The target is the PA domain of the subtilisin-like protease SBT5.6 from Arabidopsis thaliana. Its binding site comprises a strand available for backbone pairing, a partly polar loop leading into that strand, and a largely hydrophobic surface bordered by a helix. The binder is an 85-residue miniprotein. All structures and binding effects described here are computed, not measured.

Target sequence: FAPLVYASNVVVPGIALNETSQCLPNSLKPELVSGKVVLCLRGAGSRIGKGMEVKRAGGAGMILGNIAANGNEVPSDSHFVPTAGVTPTVVDKIL

Starting binder, the initial working design: SKFIDVLKKFEPDFDYSGLSVSTLNKYNIRFNFNAGGDDDPDSVIEFGPGAKSDEEAAKKLEKQLKKHAPAALKVILNVLKALKQ

Modelled complex:
Amino acid sequence: FAPLVYASNVVVPGIALNETSQCLPNSLKPELVSGKVVLCLRGAGSRIGKGMEVKRAGGAGMILGNIAANGNEVPSDSHFVPTAGVTPTVVDKIL
Amino acid sequence: SKFIDVLKKFEPDFDYSGLSVSTLNKYNIRFNFNAGGDDDPDSVIEFGPGAKSDEEAAKKLEKQLKKHAPAALKVILNVLKALKQ
Repeated sequence: FAPLVYASNVVVPGIALNETSQCLPNSLKPELVSGKVVLCLRGAGSRIGKGMEVKRAGGAGMILGNIAANGNEVPSDSHFVPTAGVTPTVVDKIL
Repeated sequence: SKFIDVLKKFEPDFDYSGLSVSTLNKYNIRFNFNAGGDDDPDSVIEFGPGAKSDEEAAKKLEKQLKKHAPAALKVILNVLKALKQ
């Protein structure tokens, strides 16, 4: 069992405040992500790119959360790390 | 449920009380355990309205946990922890 971190709590300096949850390329601090599951929100960037960033930072896996604009239709993507796609309701339970 | 029974084999110390496939089916959850290559159709496990049976989900899970247990399990258990809230 591994701890979960919310991406906005583990970003490098310089990431725009409205994009800290987005797991954008090179945005995560590897020292805070390594071995953990990362919650990333949809919005900016590609969904596959978010999983690639989690993997680059050493994360064990990703939870990819829909935001309100995405609704309840959760995508099934071929990610580079084990991933759970979840609805906004589940994101709220995590946060 | 058979899905939860498989999880208990791999992580017996997690508190599964109140969890079942019907709990998961409330939430439209998609587990994707492919490694970014050619997809094994058994590496995607879907929950939600019209989702596959508990038995089918359990068979897929057991295959994925035997193949890649640590990472897949970490993702699943974090989702289950959230659903218990």

The first round makes N78→M/A82→M in the binder's fourth helix. N78 hydrogen-bonds to the backbone of target A2 and touches L4, while A82 rests against target K93 and I94. Following these mutations, the complex shows impaired predicted binding. M78 trades the hydrogen bond for contact with target P3, and M82 loses target K93; either could be responsible.

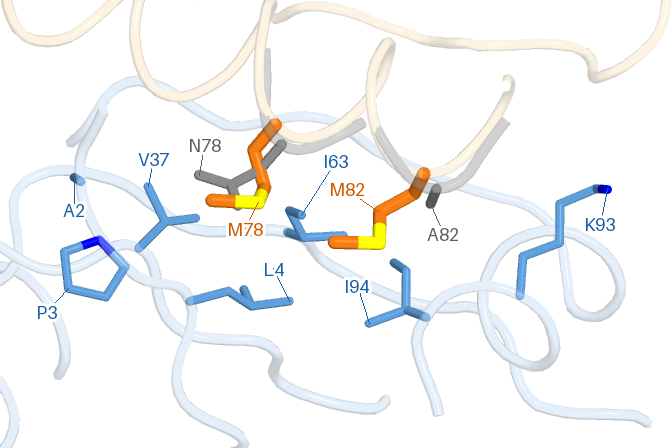
N78→M/A82→M near target A2, L4, K93 and I94, with old side chains gray, new ones orange and target residues blue. Throughout, dashed lines are the polar contacts of just the one model drawn; some don't hold up in repeat predictions, and the text doesn't count them.

Round two makes F31→H/N32→Q/L83→R. In the binder's first strand, F31 touches target A84, and N32 meets target S76 and pairs with the T83 backbone; helical L83 contacts target V90. The combination appears to impair modelled binding severely. The binder can no longer be placed reliably, perhaps because polar groups replace hydrophobic ones at the interface.

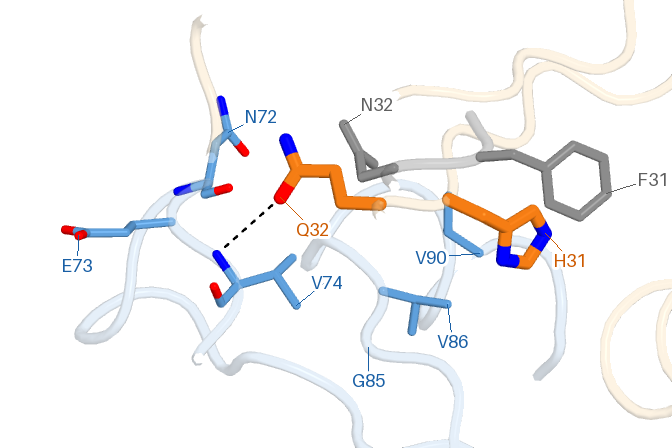
F31→H/N32→Q near target V74, G85 and V86, with the old binder superposed on the new pose.

Round three makes Y27→N/N78→I/A82→Y, changing positions 78 and 82 alongside a loop tyrosine that lies against target V90 and K93. The prediction suggests slight harm to binding. I78 reaches target V37 and I63, and Y82 adds target L4, but N27 loses target K93. The added packing apparently fails to offset losses elsewhere.

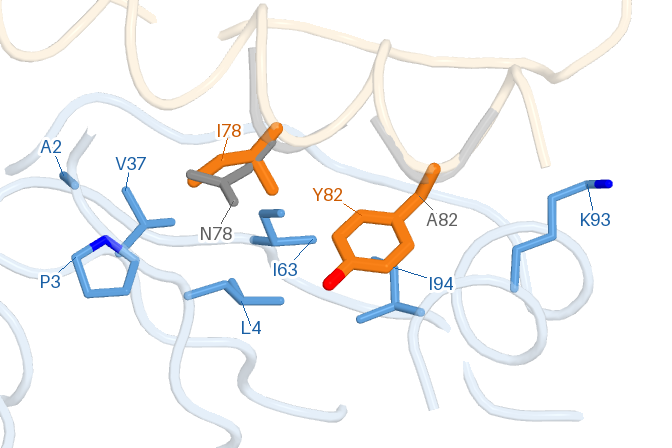
N78→I/A82→Y beside target L4, V37, I63, K93 and I94.

Round four makes L24→F/E62→L/K74→L, where only K74 has a steady target contact, with A2. The computed verdict is neutral. F24 and L62 remain unengaged, and L74 only grazes target P3, G35, V37 and A60, probably too lightly to matter.

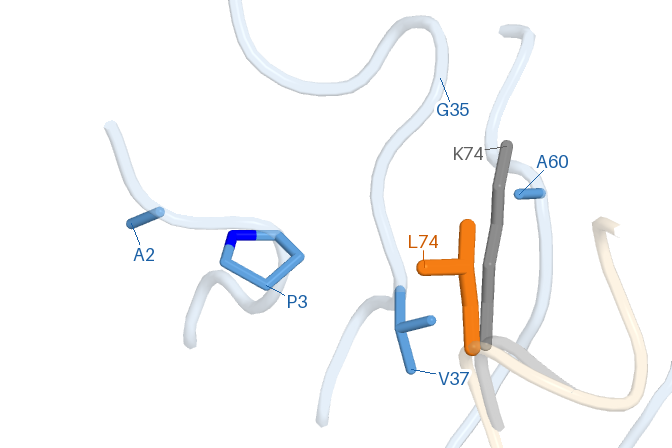
K74→L near target A2, P3, V37 and A60.

Round five makes R30→N/L77→Y/N78→M. Strand residue R30 touches target V74 and pairs with G85, while L77, next to N78, touches target F1. Against the working design, predicted binding is a tie. N30 retains the backbone pairing and Y77 the contact with target F1. M78 spreads across target F1 through L4 and V37, possibly compensating for its lost hydrogen bond.

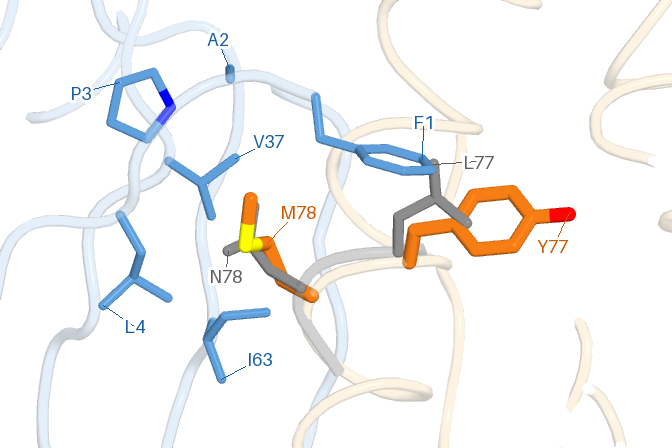
L77→Y/N78→M beside target F1, A2, P3, L4 and V37.

Round six makes A71→P/N78→L, at helical residues that contact target P82 and target A2 and L4, respectively. The computed outcome is flat for binding. P71 stays on target P82, and L78 meets target F1, L4 and V37, again suggesting an even exchange of hydrogen bonding for packing.

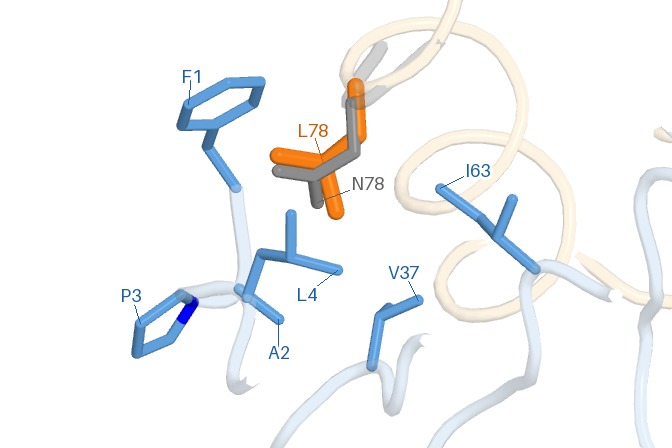
N78→L beside target F1, L4 and V37.

Round seven makes R30→Y/N34→Q/Q85→D. R30 lies on target V74, loop residue N34 hydrogen-bonds to target S78, and terminal Q85 brushes target K93. Afterwards, the complex shows unchanged predicted binding. Y30 covers target V74 through S76, Q34 still bonds to target S78, and D85 has no steady partner. Preserved pairing with target G85 may explain the tolerance.

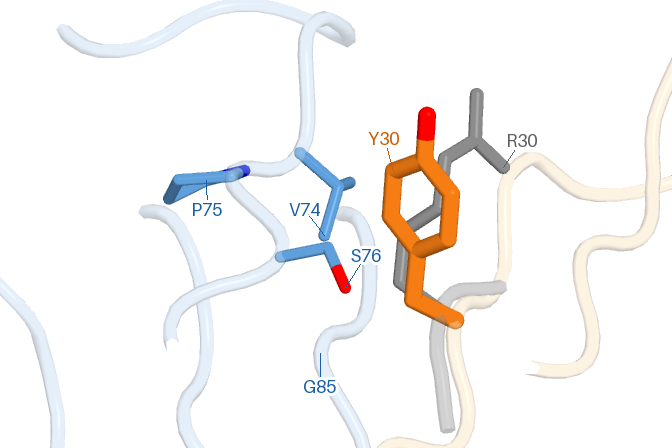
R30→Y beside target V74, P75, S76 and G85.

Round eight makes Y27→N/A82→W, replacing residues that both touch target K93. The pair appears to impair modelled binding. W82 retains target K93 and I94, but N27 keeps only target V90, which binder L83 now leaves. Every enlargement of A82 has accompanied a loss, suggesting limited room, although none is tested alone.

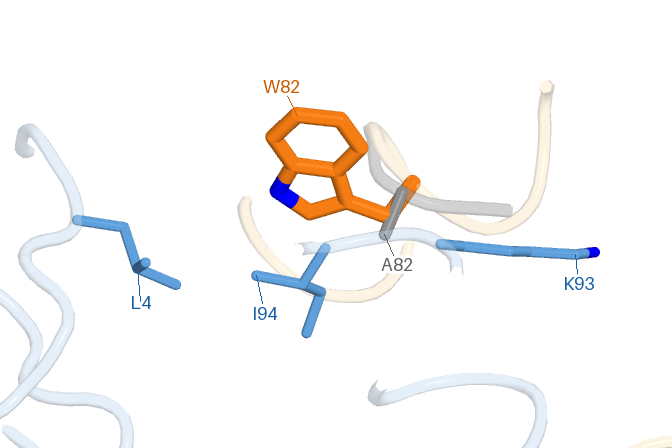
A82→W beside target L4, K93 and I94.

Round nine makes N78→K alone, replacing the amide bonded to target A2. The change seems neutral for predicted binding. Lysine keeps that hydrogen bond and lies against target L4 and V37, so it plausibly does much the same job.

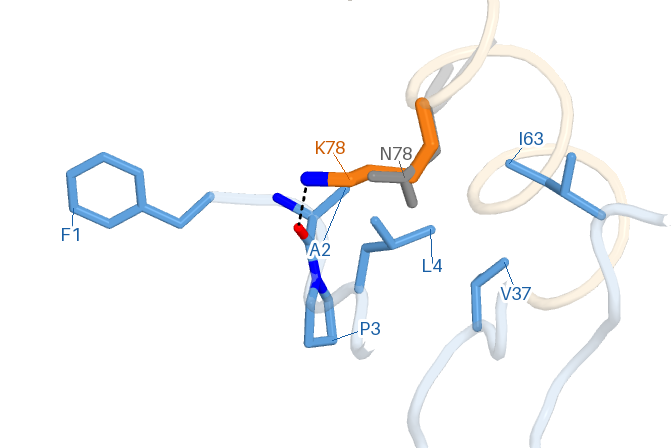
N78→K beside target A2, L4 and V37.

Round ten makes F33→Q, removing a loop aromatic that rests on target P82. The modelled verdict is neutral. Q33 has no lasting target contact, so either the ring contributes little or new hydrogen bonds from binder R30 and N32 compensate.

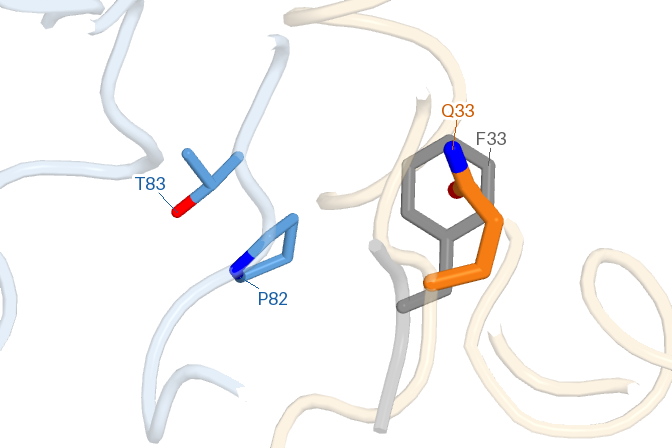
F33→Q near target P82 and T83.

Round eleven makes N78→Y, again opposite target A2 and L4. The variant ties with the working design in predicted binding. Tyrosine covers target F1 through L4 and V37 and bonds to the A2 and L4 backbones. The contacts do not explain why this brings no gain.

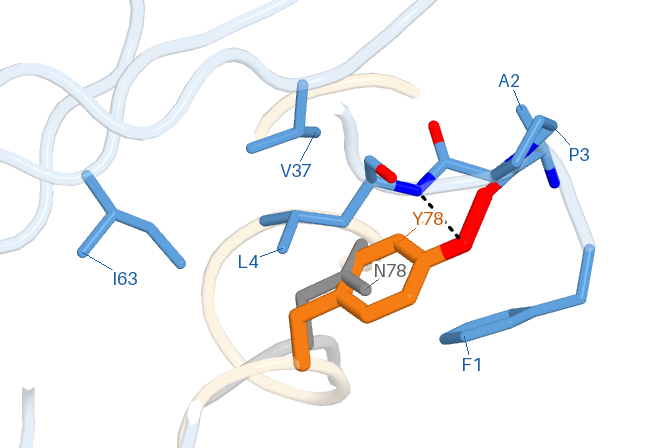
N78→Y beside target F1, A2, P3, L4 and V37.

Round twelve makes N28→H/G36→F, at loop residues that hydrogen-bond to the backbones of target N72 and H79, respectively. Computed binding stays level. H28 preserves its bond and adds target V74, whereas F36 disengages. The bond to target H79, also lost in other neutral rounds, seems dispensable.

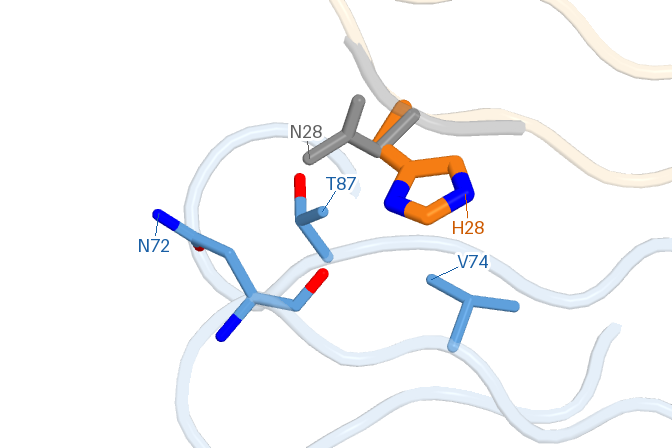
N28→H beside target N72, V74 and T87.

Round thirteen, still from the starting binder, makes N32→M at the strand residue that touches target S76 and pairs with T83. Following this mutation, the complex shows improved predicted binding, and the variant becomes the working design. M32 keeps the pairing and extends along target S76, D77, H79 and T83. Its flexible, nonpolar side chain probably fills space beside the loop that asparagine cannot reach.

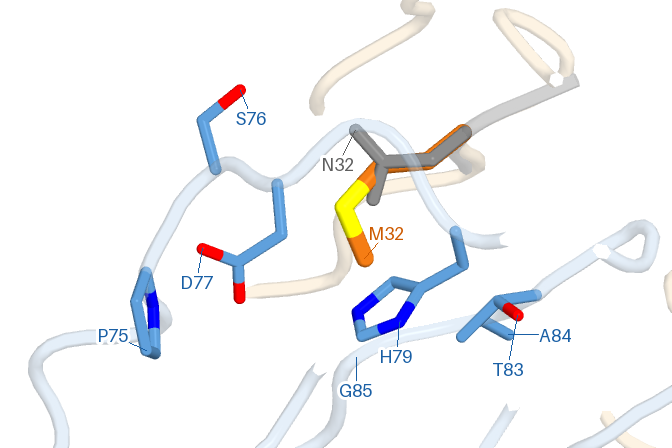
N32→M beside target S76, D77, H79 and T83.

Round fourteen makes A35→L/A71→S. Loop residue A35 currently touches target F80, and helical A71 touches target P82. The pair appears to improve modelled binding and is carried forward. L35 settles on target V81 and P82, while S71 keeps its contact and hydrogen-bonds to the backbone of target A60. Hydrophobic burial, the new hydroxyl bond or both may account for the gain.

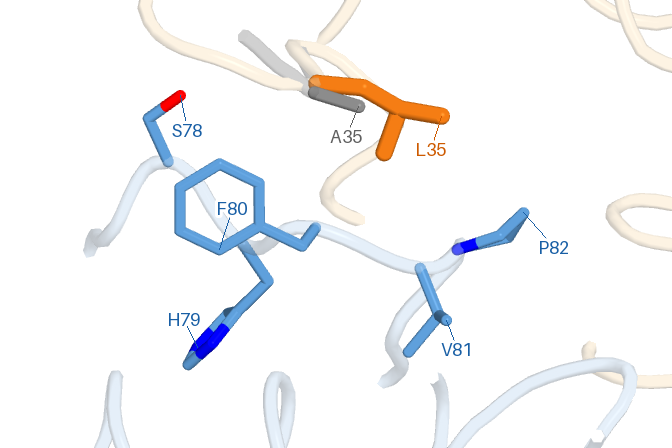
A35→L beside target F80, V81 and P82.

Round fifteen makes E62→D/K74→M/N78→L. E62 has no steady target contact, K74 touches target A2, and N78 bonds to target A2 while touching F1 and L4. The set seems to help predicted binding and joins the working design. D62 remains unengaged, M74 lies on target P3, V37 and A60, and L78 on target L4 and V37. Joint coverage of this hydrophobic patch is a plausible cause, though no mutation is isolated and N78→L was earlier part of a tie.

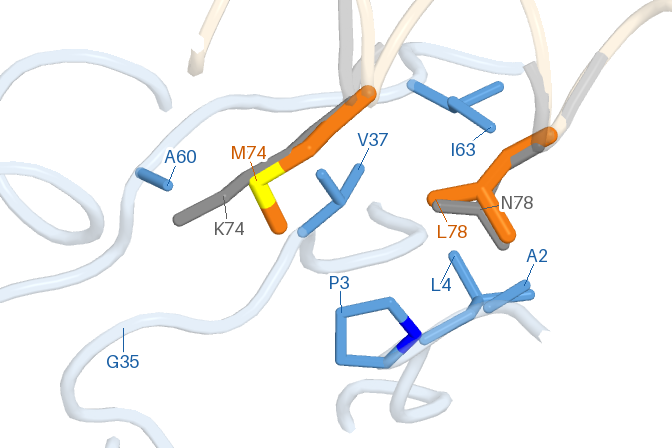
K74→M/N78→L beside target P3, L4, V37 and A60.

Round sixteen makes M74→F/V75→Y/L78→M. All three old residues touch target V37, with V75 also meeting target G61, P82 and A84. The computed verdict is a loss. F74 shifts to target F1 and A2, Y75 loses target G61, and binder S71 loses target A60 and P82, although M78 broadens its contacts. The aromatic rings may be too bulky for the helix to seat closely.

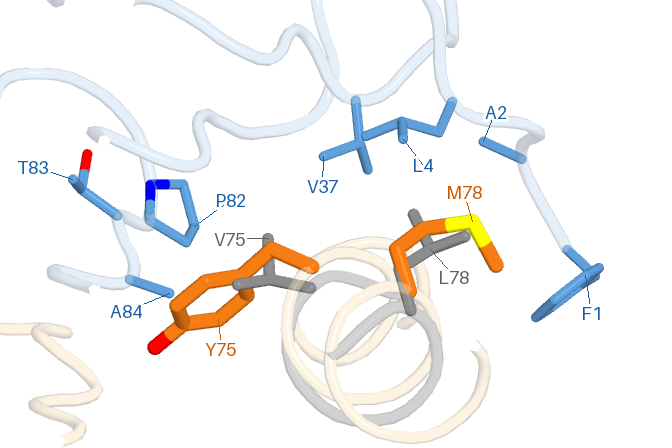
V75→Y/L78→M beside target L4, V37, P82 and A84.

Round seventeen makes R30→Q. The arginine now bonds to the backbone of target V74, touches S76 and pairs with G85. In predicted binding, the advantage goes to the working design. Q30 retains the pairing and touches target V74, but loses that hydrogen bond and the S76 contact. Because asparagine and tyrosine were tolerated in earlier combinations, arginine's value may depend on this newer arrangement.

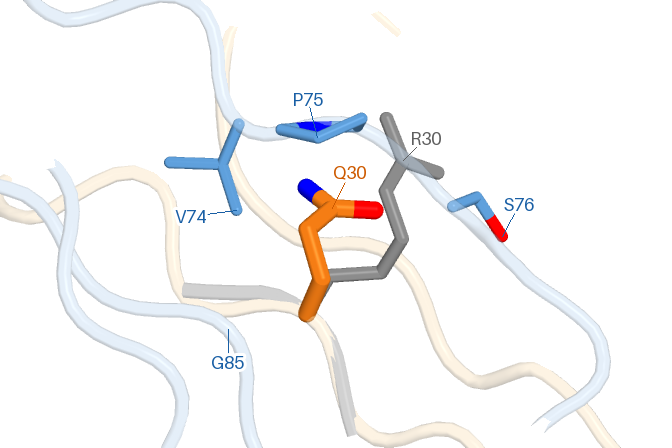
R30→Q beside target V74, P75, S76 and G85.

Round eighteen makes N34→H, where the asparagine touches target S78 and bonds to it through its own backbone. The computed outcome is negative for binding. H34 still touches target S78, but both it and binder G37 lose their bonds there. The ring may disturb a loop that earlier accommodated the more flexible glutamine.

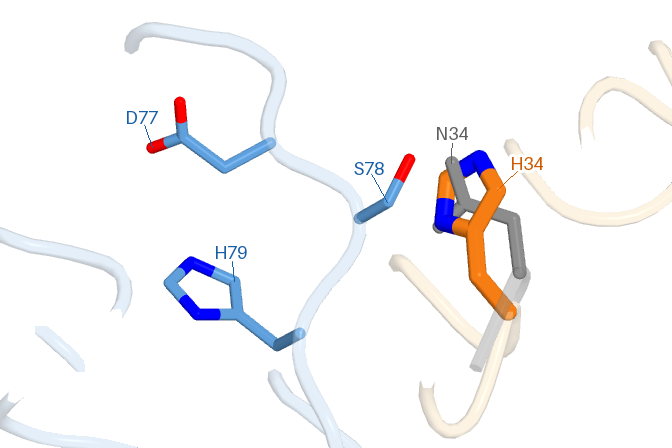
N34→H beside target D77, S78 and H79.

The best design is therefore that of round fifteen, carrying N32→M/A35→L/E62→D/A71→S/K74→M/N78→L. Its interface is confidently modelled, and it is predicted to bind far better than the starting binder.

Final sequence: SKFIDVLKKFEPDFDYSGLSVSTLNKYNIRFMFNLGGDDDPDSVIEFGPGAKSDEEAAKKLDKQLKKHAPSALMVILLVLKALKQ

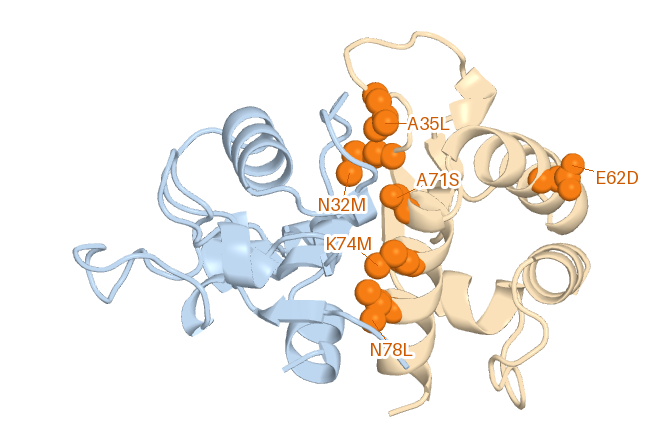
The whole final complex, with the target pale blue, the binder pale orange and side chains that differ from the start as orange spheres.

The predictions favor a binder whose strand pairs with target G85 and T83 through positions 30 and 32. Methionine at 32 is the only gain traced to a single mutation. Around it, they favor arginine at 30, asparagine at 34 beside target S78, and leucine at 35 on target V81 and P82 together with a small hydrogen-bond donor at 71. Along the helix, they favor nonaromatic hydrophobic residues at 74, 75 and 78 around target V37, though 78 accepts varied side chains, and alanine at 82 against target K93 and I94.

They disfavor glutamine at 30 and histidine at 34. On the weaker evidence of combined mutations, they also disfavor polar replacements for binder F31 and L83, asparagine at 27, bulk at 82 and aromatic rings at 74 and 75 together. Broader contact alone does not reliably improve predicted binding.